Redesigning a nanobody against a Parcubacteria plasmid stabilization protein

The target, a plasmid stabilization protein from the Parcubacteria group: MDRVTKFLNKLSQKERNVIKEVLEKVKFGNIAKLDIKKLKGLDNCFRIRKGEIRIIYRIDENKEVFLLSIERKNDNTYKFL

The starting nanobody, numbered sequentially along its chain: QVQLVETGGGLVQPGGSLKLSCAASGSSIRNYDVGWYRQAPGKQRELVATMSPIGGIDSEDSVKGRFTISRDNAKNTVYLQMNSLKPEDTAVYYCNAYPLGYRVDSYWGQGTQVTVSS

Backbone model:
């Protein structure tokens, strides 16, 4: 089981629903209200902050969104990026 | 690709019950978050109940104790048992399947009308 799936399985369903909403907004370009930062040194990788959750994703040339990392703010979110 | 088709809506009196079904085709929804949402006229679509692949459930407070989401992975189908229906439950009910994980996708049905009226 990969690290993202392990983290998602520990979340409450309310938390999963919040993440779903955020990722749908990213996929459809409705990002004006989202707290997004482009990550330095990585092509097309971004971090979203939503409450205590930190999400790192990548967008490829086909505009597909890939979830790379998800952790709570007190975790070592960036240690492998 | 996943296609979702809702059935089971209709006209029911207050206090009555309905069971909605959402048949999925194209791919298995075993590893998807699944859910029911509703939209009343003039209102935004709202979450009713959702379920993770491992059985975690979230429900809107106004339906807790009255509505029960379930799924049957062998039939590739999601259900919503609605009891003690109220006029405020009148809405179009939409089924949703969402594989939360590596790839970001989301699938919606076309909806089924539920009307609770005397």
């Amino acid at each position: 089981m990969d690290r993202v799936t392990k983290f998602l399985n520990k979340l409450s369903q309310k938390e999963r629903n919040v993440i779903k909403e955020v990722l749908e907004k990213v996929k459809f370009g409705n990002i004006a209200k989202l707290d997004i930062k482009k990550l330095k040194g990585l092509d097309n990788c971004f971090r979203i902050r939503k409450g205590e959750i930190r999400i790192i994703y990548r967008i490829d040339e086909n505009k597909e969104v890939f979830l790379l990392s998800i952790e709570r703010k007190n975790d070592n979110t960036y240690k492998f990026l | 690709q996943v296609q979702l088709v809702e059935t089971g809506g209709g006209l029911v009196q207050p206090g009555g019950s309905l069971k909605l079904s959402c048949a999925a085709s194209g791919s298995s929804i075993r590893n998807y978050d699944v859910g029911w949402y509703r939209q009343a006229p003039g209102k935004q679509r709202e979450l009713v109940a959702t379920m993770s692949p491992i059985g975690g459930i979230d429900s809107e407070d106004s339906v807790k104790g009255r509505f029960t989401i379930s799924r049957d992975n062998a039939k590739n189908t999601v259900y919503l048992q609605m009891n003690s229906l109220k006029p405020e439950d009148t809405a179009v009910y939409y089924c949703n399947a969402y594989p939360l994980g590596y790839r970001v996708d989301s699938y919606w049905g076309q909806g089924t009308q539920v009307t609770v009226s005397s």

All structures and binding effects here came from computation rather than measurement.

1. The first design made two replacements in the nanobody, D58W/L100F. In CDR2, D58 had lain against target Q13 and K14, with a salt bridge to K14 and a hydrogen bond to N17. In CDR3, L100 had touched target L8, R16 and I19. The design ranked higher and became the template. W58 still covered Q13 and K14 but gave up the polar bonds, while F100 extended its reach to K20. Nanobody Y37 and Y102 gained hydrogen bonds to target E21 and R58, respectively. The larger ring may have filled the helical surface better, though either replacement could have been responsible.

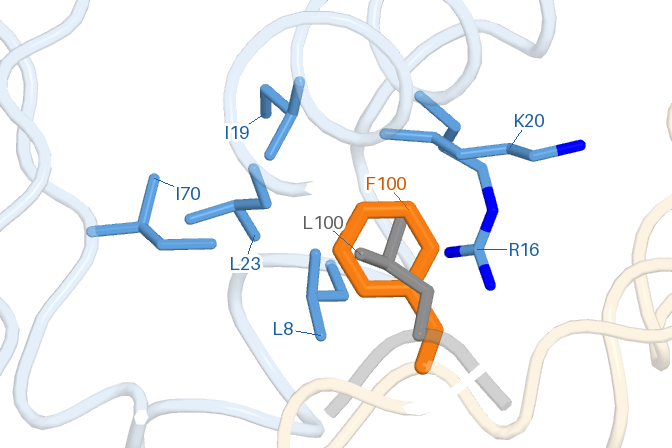
L100F near target L8, R16, I19, K20, L23 and I70, with the old side chain gray, the new one orange and target residues blue. In every panel, a dashed line is a polar contact in that particular model; the discussion ignores those that don't recur across predictions.

2. Next came S52T/N96Y. S52 in CDR2 had made a backbone hydrogen bond with target Q13 and rested on R16, and N96 in CDR3 had hydrogen-bonded to target K20. Predicted affinity was far lower, and no reliable binding arrangement emerged. Both replacements added bulk where small polar residues met the target, so crowding was one possible cause.

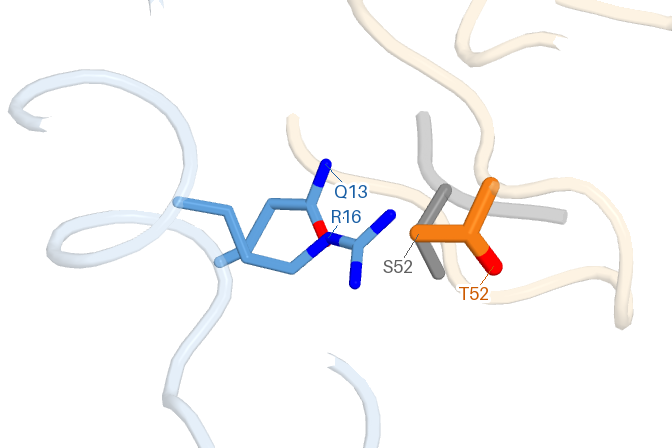
S52T beside target Q13 and R16.

3. G56E/N96A changed a CDR2 glycine that only grazed target Q13, along with the asparagine bonded to target K20. This design ranked far below the template and could not be placed on the target with confidence. Alanine could not supply the side-chain hydrogen bond, a loss it may have shared with the tyrosine tried before, but the new charge in CDR2 might also have contributed.

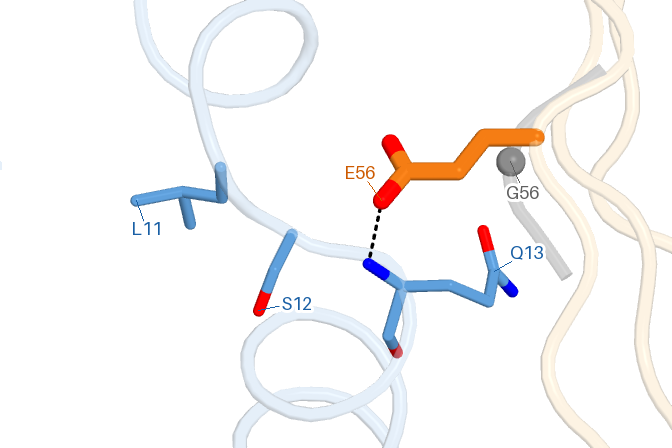
G56E with target L11, S12 and Q13.

4. I57L/Y98Q paired a CDR2 residue that scarcely reached target Q13 with a CDR3 tyrosine lying across target K20 and E24. The result was expected to be a much weaker binder, and its position on the target was uncertain. Losing the ring seemed the likelier cause, since an aromatic face can cover the hydrocarbon stem of a lysine better than glutamine can.

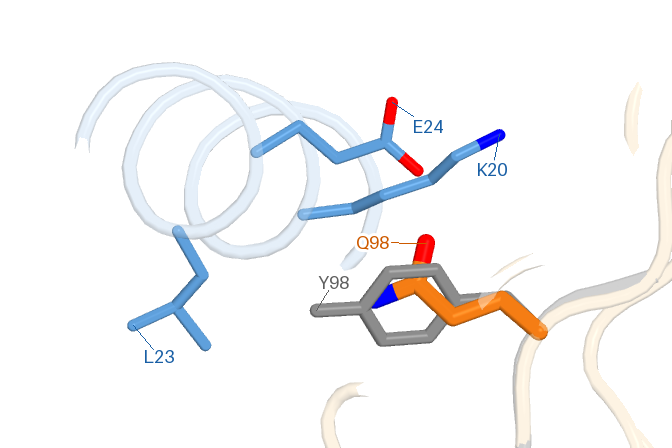
Y98Q laid onto the earlier design's pose, near target K20, L23 and E24.

5. The single replacement G101S altered a CDR3 residue in faint contact with target L67. Predicted affinity rose sharply, and this became the template. Serine was hardly more involved with L67, but neighboring F100 now reached target L23, while nanobody Y37 lost its bond to E21. The serine's own contacts did not explain the gain. It may have made the loop less flexible and helped position F100.

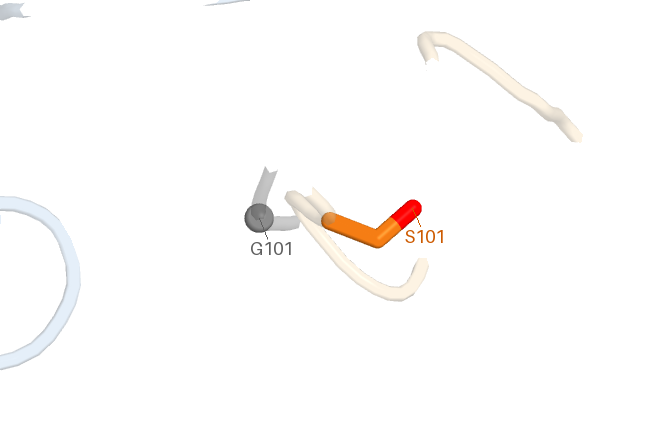
G101S, with no target residue close enough to be drawn.

6. S52T/Y102I revisited the serine at target Q13 and R16 and also changed a CDR3 tyrosine. Y102 had rested on target F66, hydrogen-bonded to target R58 and paired backbone to backbone with L67 on a target strand. The design was far inferior by the score, with no dependable model of the complex. S52T had now appeared twice with this result, hinting that a branched side chain fitted poorly there, though it was never tested alone.

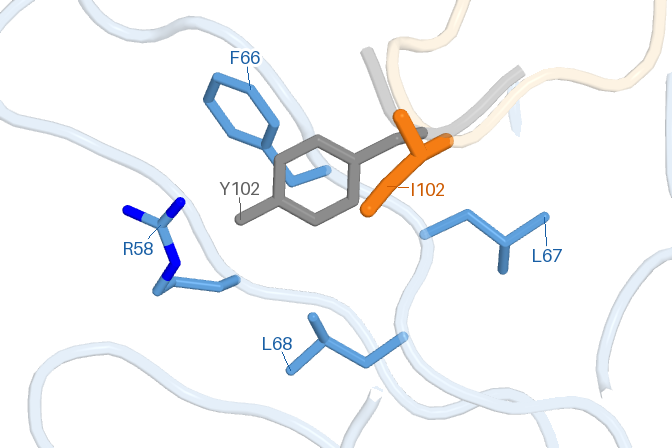
Y102I among target R58, F66, L67 and L68.

7. Both replacements in Y98F/D105S lay in CDR3. Y98 had been resting on target K20, while D105 had formed a salt bridge with target K27 but also sat near the like charge of target E64. The design was expected to be a stronger binder and took over as the template. F98 touched both K20 and L23, and S105 only brushed K27. Nanobody S106 and W108 settled against target E24, with W108 adding a hydrogen bond. A more hydrophobic ring beside L23, relief of charge repulsion, or both could have outweighed the lost salt bridge.

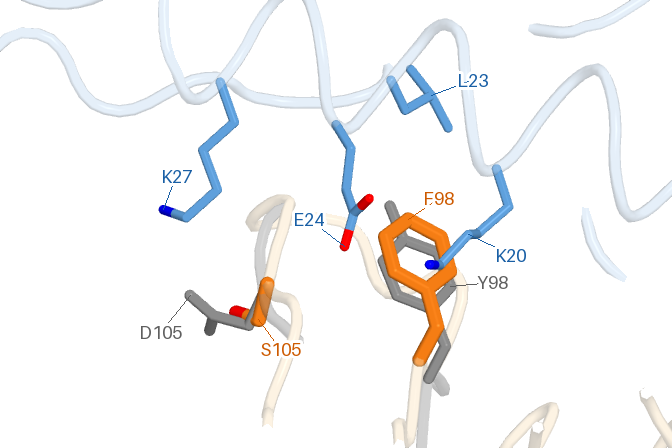
Y98F/D105S with target K20, L23, E24 and K27.

8. G56L put a larger side chain on the CDR2 glycine that skimmed target Q13. The ranking stayed about the same, so the template was retained. Leucine made only glancing contact with target L11, S12 and Q13. This position apparently had room for bulk but little surface to bury.

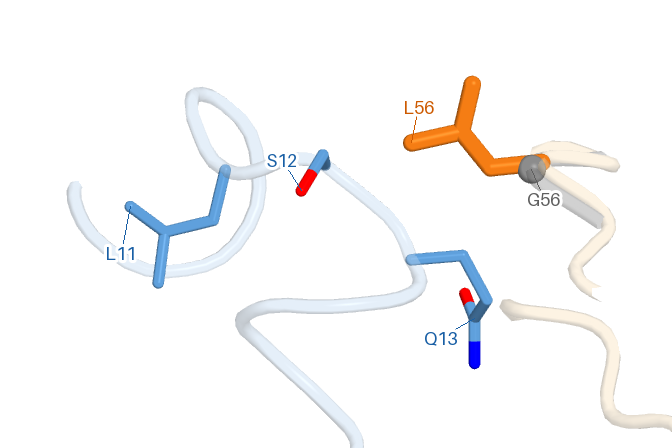
G56L near target L11, S12 and Q13.

9. Y102I was then tried alone, replacing the tyrosine that met target R58, F66 and L67. It ranked lower. Isoleucine preserved the contact with F66 and the backbone pairing with L67, but could not hydrogen-bond to the arginine, which probably accounted for the drop. The milder outcome than in design 6 added suspicion to S52T, although the templates differed.

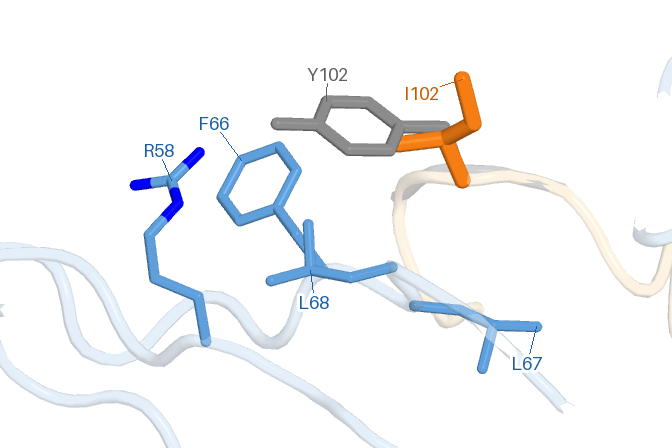
Y102I alongside target R58, F66, L67 and L68.

10. G56L/W58D combined leucine at the glycine near target Q13 with a reversal of the tryptophan covering target Q13 and K14. Predicted affinity was essentially unchanged, and neither replacement was kept. D58 recovered its salt bridge to K14 and hydrogen bond to N17, while L56 remained peripheral. Nanobody F98 picked up target E24, and I54 lost target N9. Polar bonding and aromatic coverage seemed about equally useful at nanobody position 58.

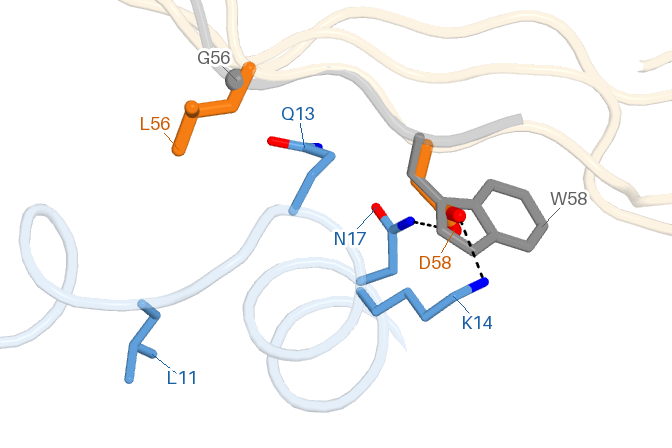
G56L/W58D with target L11, Q13, K14 and N17.

11. V104A/S106A trimmed two CDR3 residues. V104 had nestled among target L23, K27 and V65, with backbone hydrogen bonds to K27 and V65, and S106 had touched and hydrogen-bonded to target E24. The design was inferior by the score. A104 held on to V65 alone, and A106 hardly reached E24. Although F100 gained contact with target L67, Y102 lost its bonds to target R58 and L67, and W108 its bond to E24. The smaller side chains probably left the loop less well seated between helix and strand.

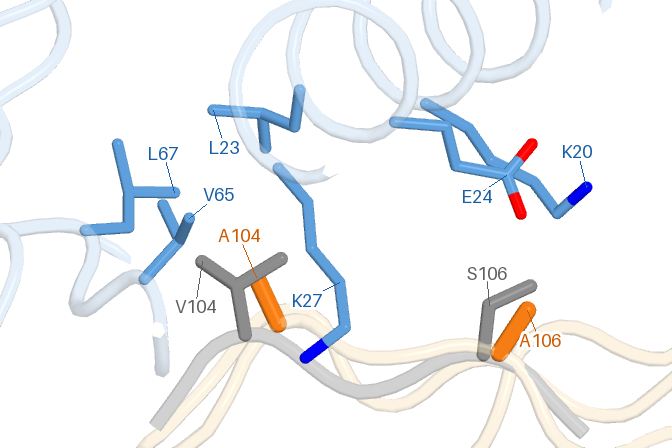
V104A/S106A near target K20, L23, E24, K27, V65 and L67.

12. R30S/W58D changed a CDR1 arginine with no lasting target contact and the tryptophan on target Q13 and K14. The design ranked level with the template, which stayed in place. S30 was equally uninvolved, D58 again bonded to K14 and N17, and nanobody W108 lay less closely against target E24. This supported the idea that position 58 accepted either chemistry.

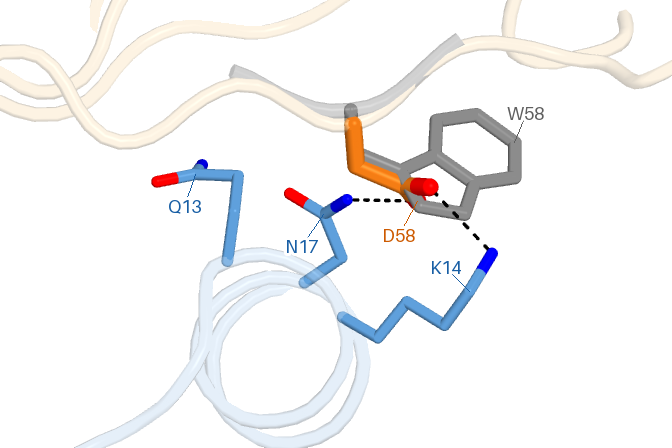
W58D beside target Q13, K14 and N17.

13. In F98V/S105R, the outgoing phenylalanine had covered target K20 and L23, and the serine had lightly touched target K27. Predicted affinity fell steeply, leaving no trustworthy placement. As in design 4, the ring at position 98 was gone. Arginine may also have been repelled by K27, and the two effects could not be separated.

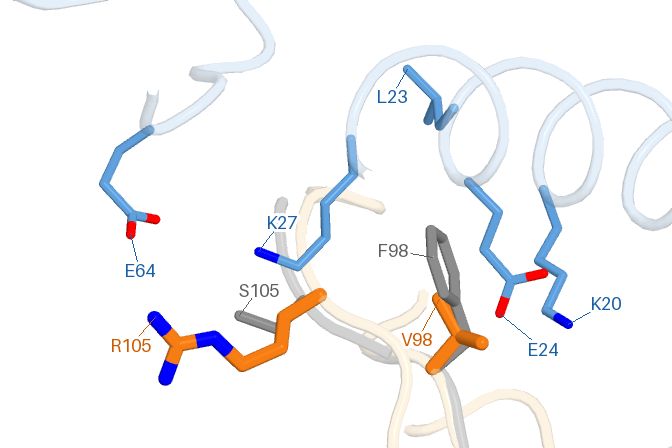
F98V/S105R laid onto the earlier design's pose, with target K20, L23, E24, K27 and E64.

14. W58D/F100L restored two starting residues. W58 had covered target Q13 and K14, and F100 had spanned target L8, I19, K20 and L23. This was expected to be a much weaker binder. D58 regained its polar bonds, though nanobody K64 now sat near the like charge of K14. L100 touched L8, R16 and I19 but fell short of K20 and L23. Because W58D had made little difference in designs 10 and 12, the loss of the phenylalanine was the likely cause.

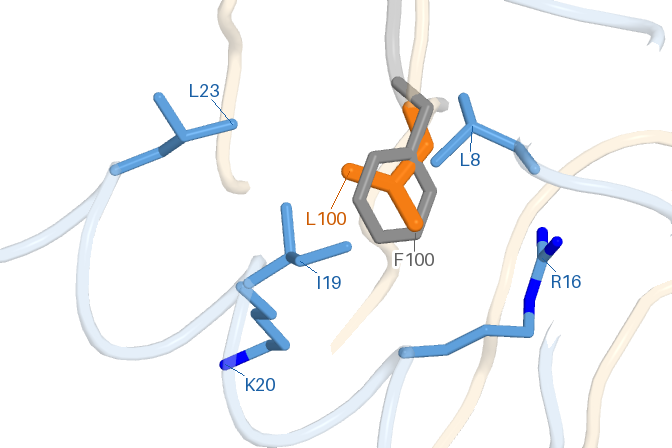
F100L with target L8, R16, I19, K20 and L23.

15. S52R/I57D introduced charges into CDR2, where S52 had met target Q13 and R16 and I57 had just reached Q13. The design ranked below the template. R52 hydrogen-bonded to the target backbone at L8, N9 and L11 but pressed against positively charged R16, and D57 made no persistent contact. Nanobody T50, I54 and F100 lost close contact with target Q13, N9 and L23, respectively. Bulk and repulsion at position 52 may have cost more than the new bonds returned.

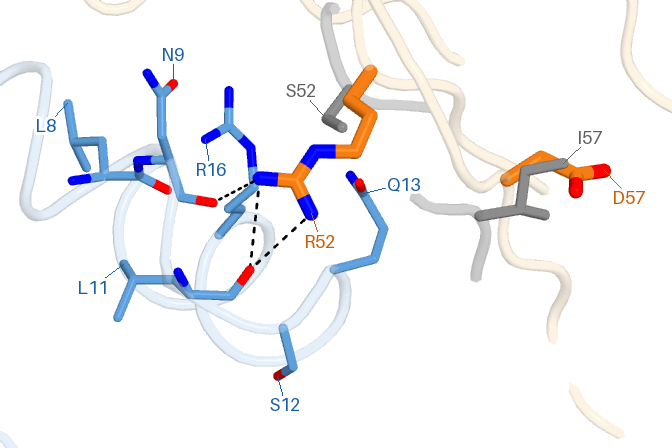
S52R/I57D near target L8, N9, L11, S12, Q13 and R16.

16. F100A/R103N replaced the ring spanning target L8, I19, K20 and L23, plus a CDR3 arginine that lay on target F66 and formed a salt bridge with E64. By the score, it was greatly inferior. A100 only grazed L8 and R16, and N103 only V65. Hydrogen bonds from nanobody Y102 to target R58 and from W108 to E24 also disappeared. Emptying the hydrophobic site probably hurt, as in design 14, and the lost salt bridge may have added to it.

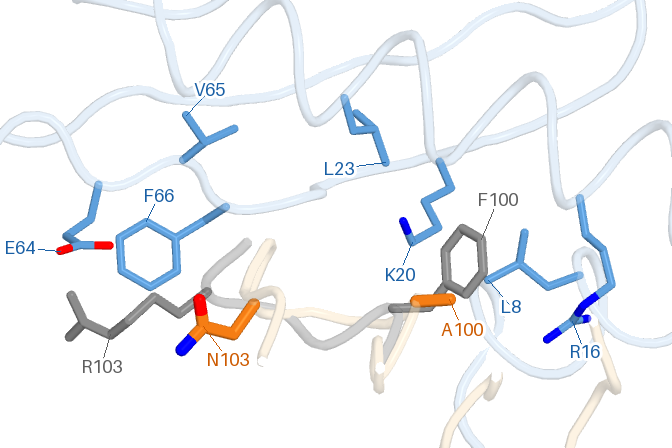
F100A/R103N with target L8, R16, K20, L23, E64, V65 and F66.

17. N96R/S101A changed the asparagine bonded to target K20 and the serine at the edge of target L67. It ranked much lower. R96 formed a salt bridge with target E24, and nanobody D33 gained one with K20, but Y37 lost its bond to K20, S106 its bond to E24, and F100 its contact with L23. A101 remained marginal. Arginine may have disrupted the polar network around K20, though removing the serine could also have unsettled the loop.

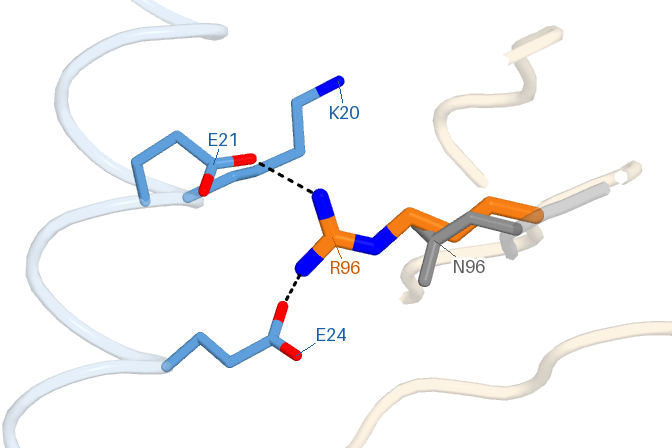
N96R beside target K20, E21 and E24.

18. F98H/Y102F altered the ring on target K20 and L23 and the tyrosine at target R58, F66 and L67. Predicted affinity was lower. H98 kept K20 but lost L23, and nanobody W108 lost its bond to target E24. F102 rested on F66 and L67 and retained the backbone pairing, but like isoleucine made no bond to the arginine. The missing hydroxyl and the smaller, more polar histidine were both plausible causes.

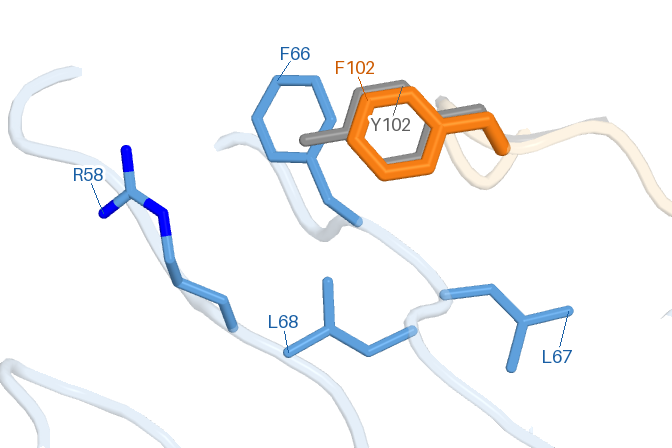
Y102F among target R58, F66, L67 and L68.

The best design overall was design 7, carrying D58W/Y98F/L100F/G101S/D105S. It ranked far above the starting nanobody, and its interface was predicted with confidence.

Its sequence: QVQLVETGGGLVQPGGSLKLSCAASGSSIRNYDVGWYRQAPGKQRELVATMSPIGGIWSEDSVKGRFTISRDNAKNTVYLQMNSLKPEDTAVYYCNAFPFSYRVSSYWGQGTQVTVSS

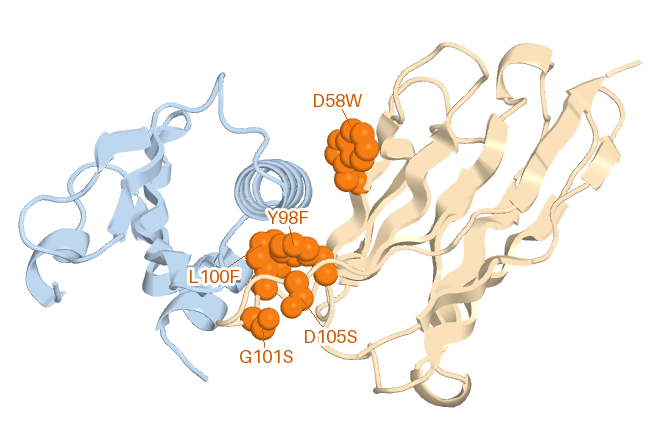
The final complex, with the target pale blue, the nanobody pale orange and side chains that differ from the start as orange spheres.

The predictions favored a nanobody whose CDR3 covered the target's helical surface and paired with the adjacent strand. That meant phenylalanine at position 100 over target L8, I19, K20 and L23, and another at 98 over K20 and L23. Serine at 101 gave the clearest gain from a single replacement, probably through loop shape. Along the strand, the preferred arrangement had Y102 bonded to target R58, R103 paired with E64, and hydrophobic V104 against L23 and V65, with backbone bonds to L67 and V65.

Small polar residues were favored around this core: nanobody S52 at target Q13, N96 at K20, S105 near K27 and S106 at E24, although these were only ever changed in pairs with another replacement. Nanobody position 58 accepted tryptophan or aspartate, 56 tolerated leucine, and 30 seemed to matter little. The predictions argued against shrinking the rings at 98 and 100, removing the hydroxyl at 102, enlarging 52 or replacing 96. They also suggested caution with arginine near target R16, K20 or K27, since all the designs that put it there ranked lower, even when it found new bonding partners.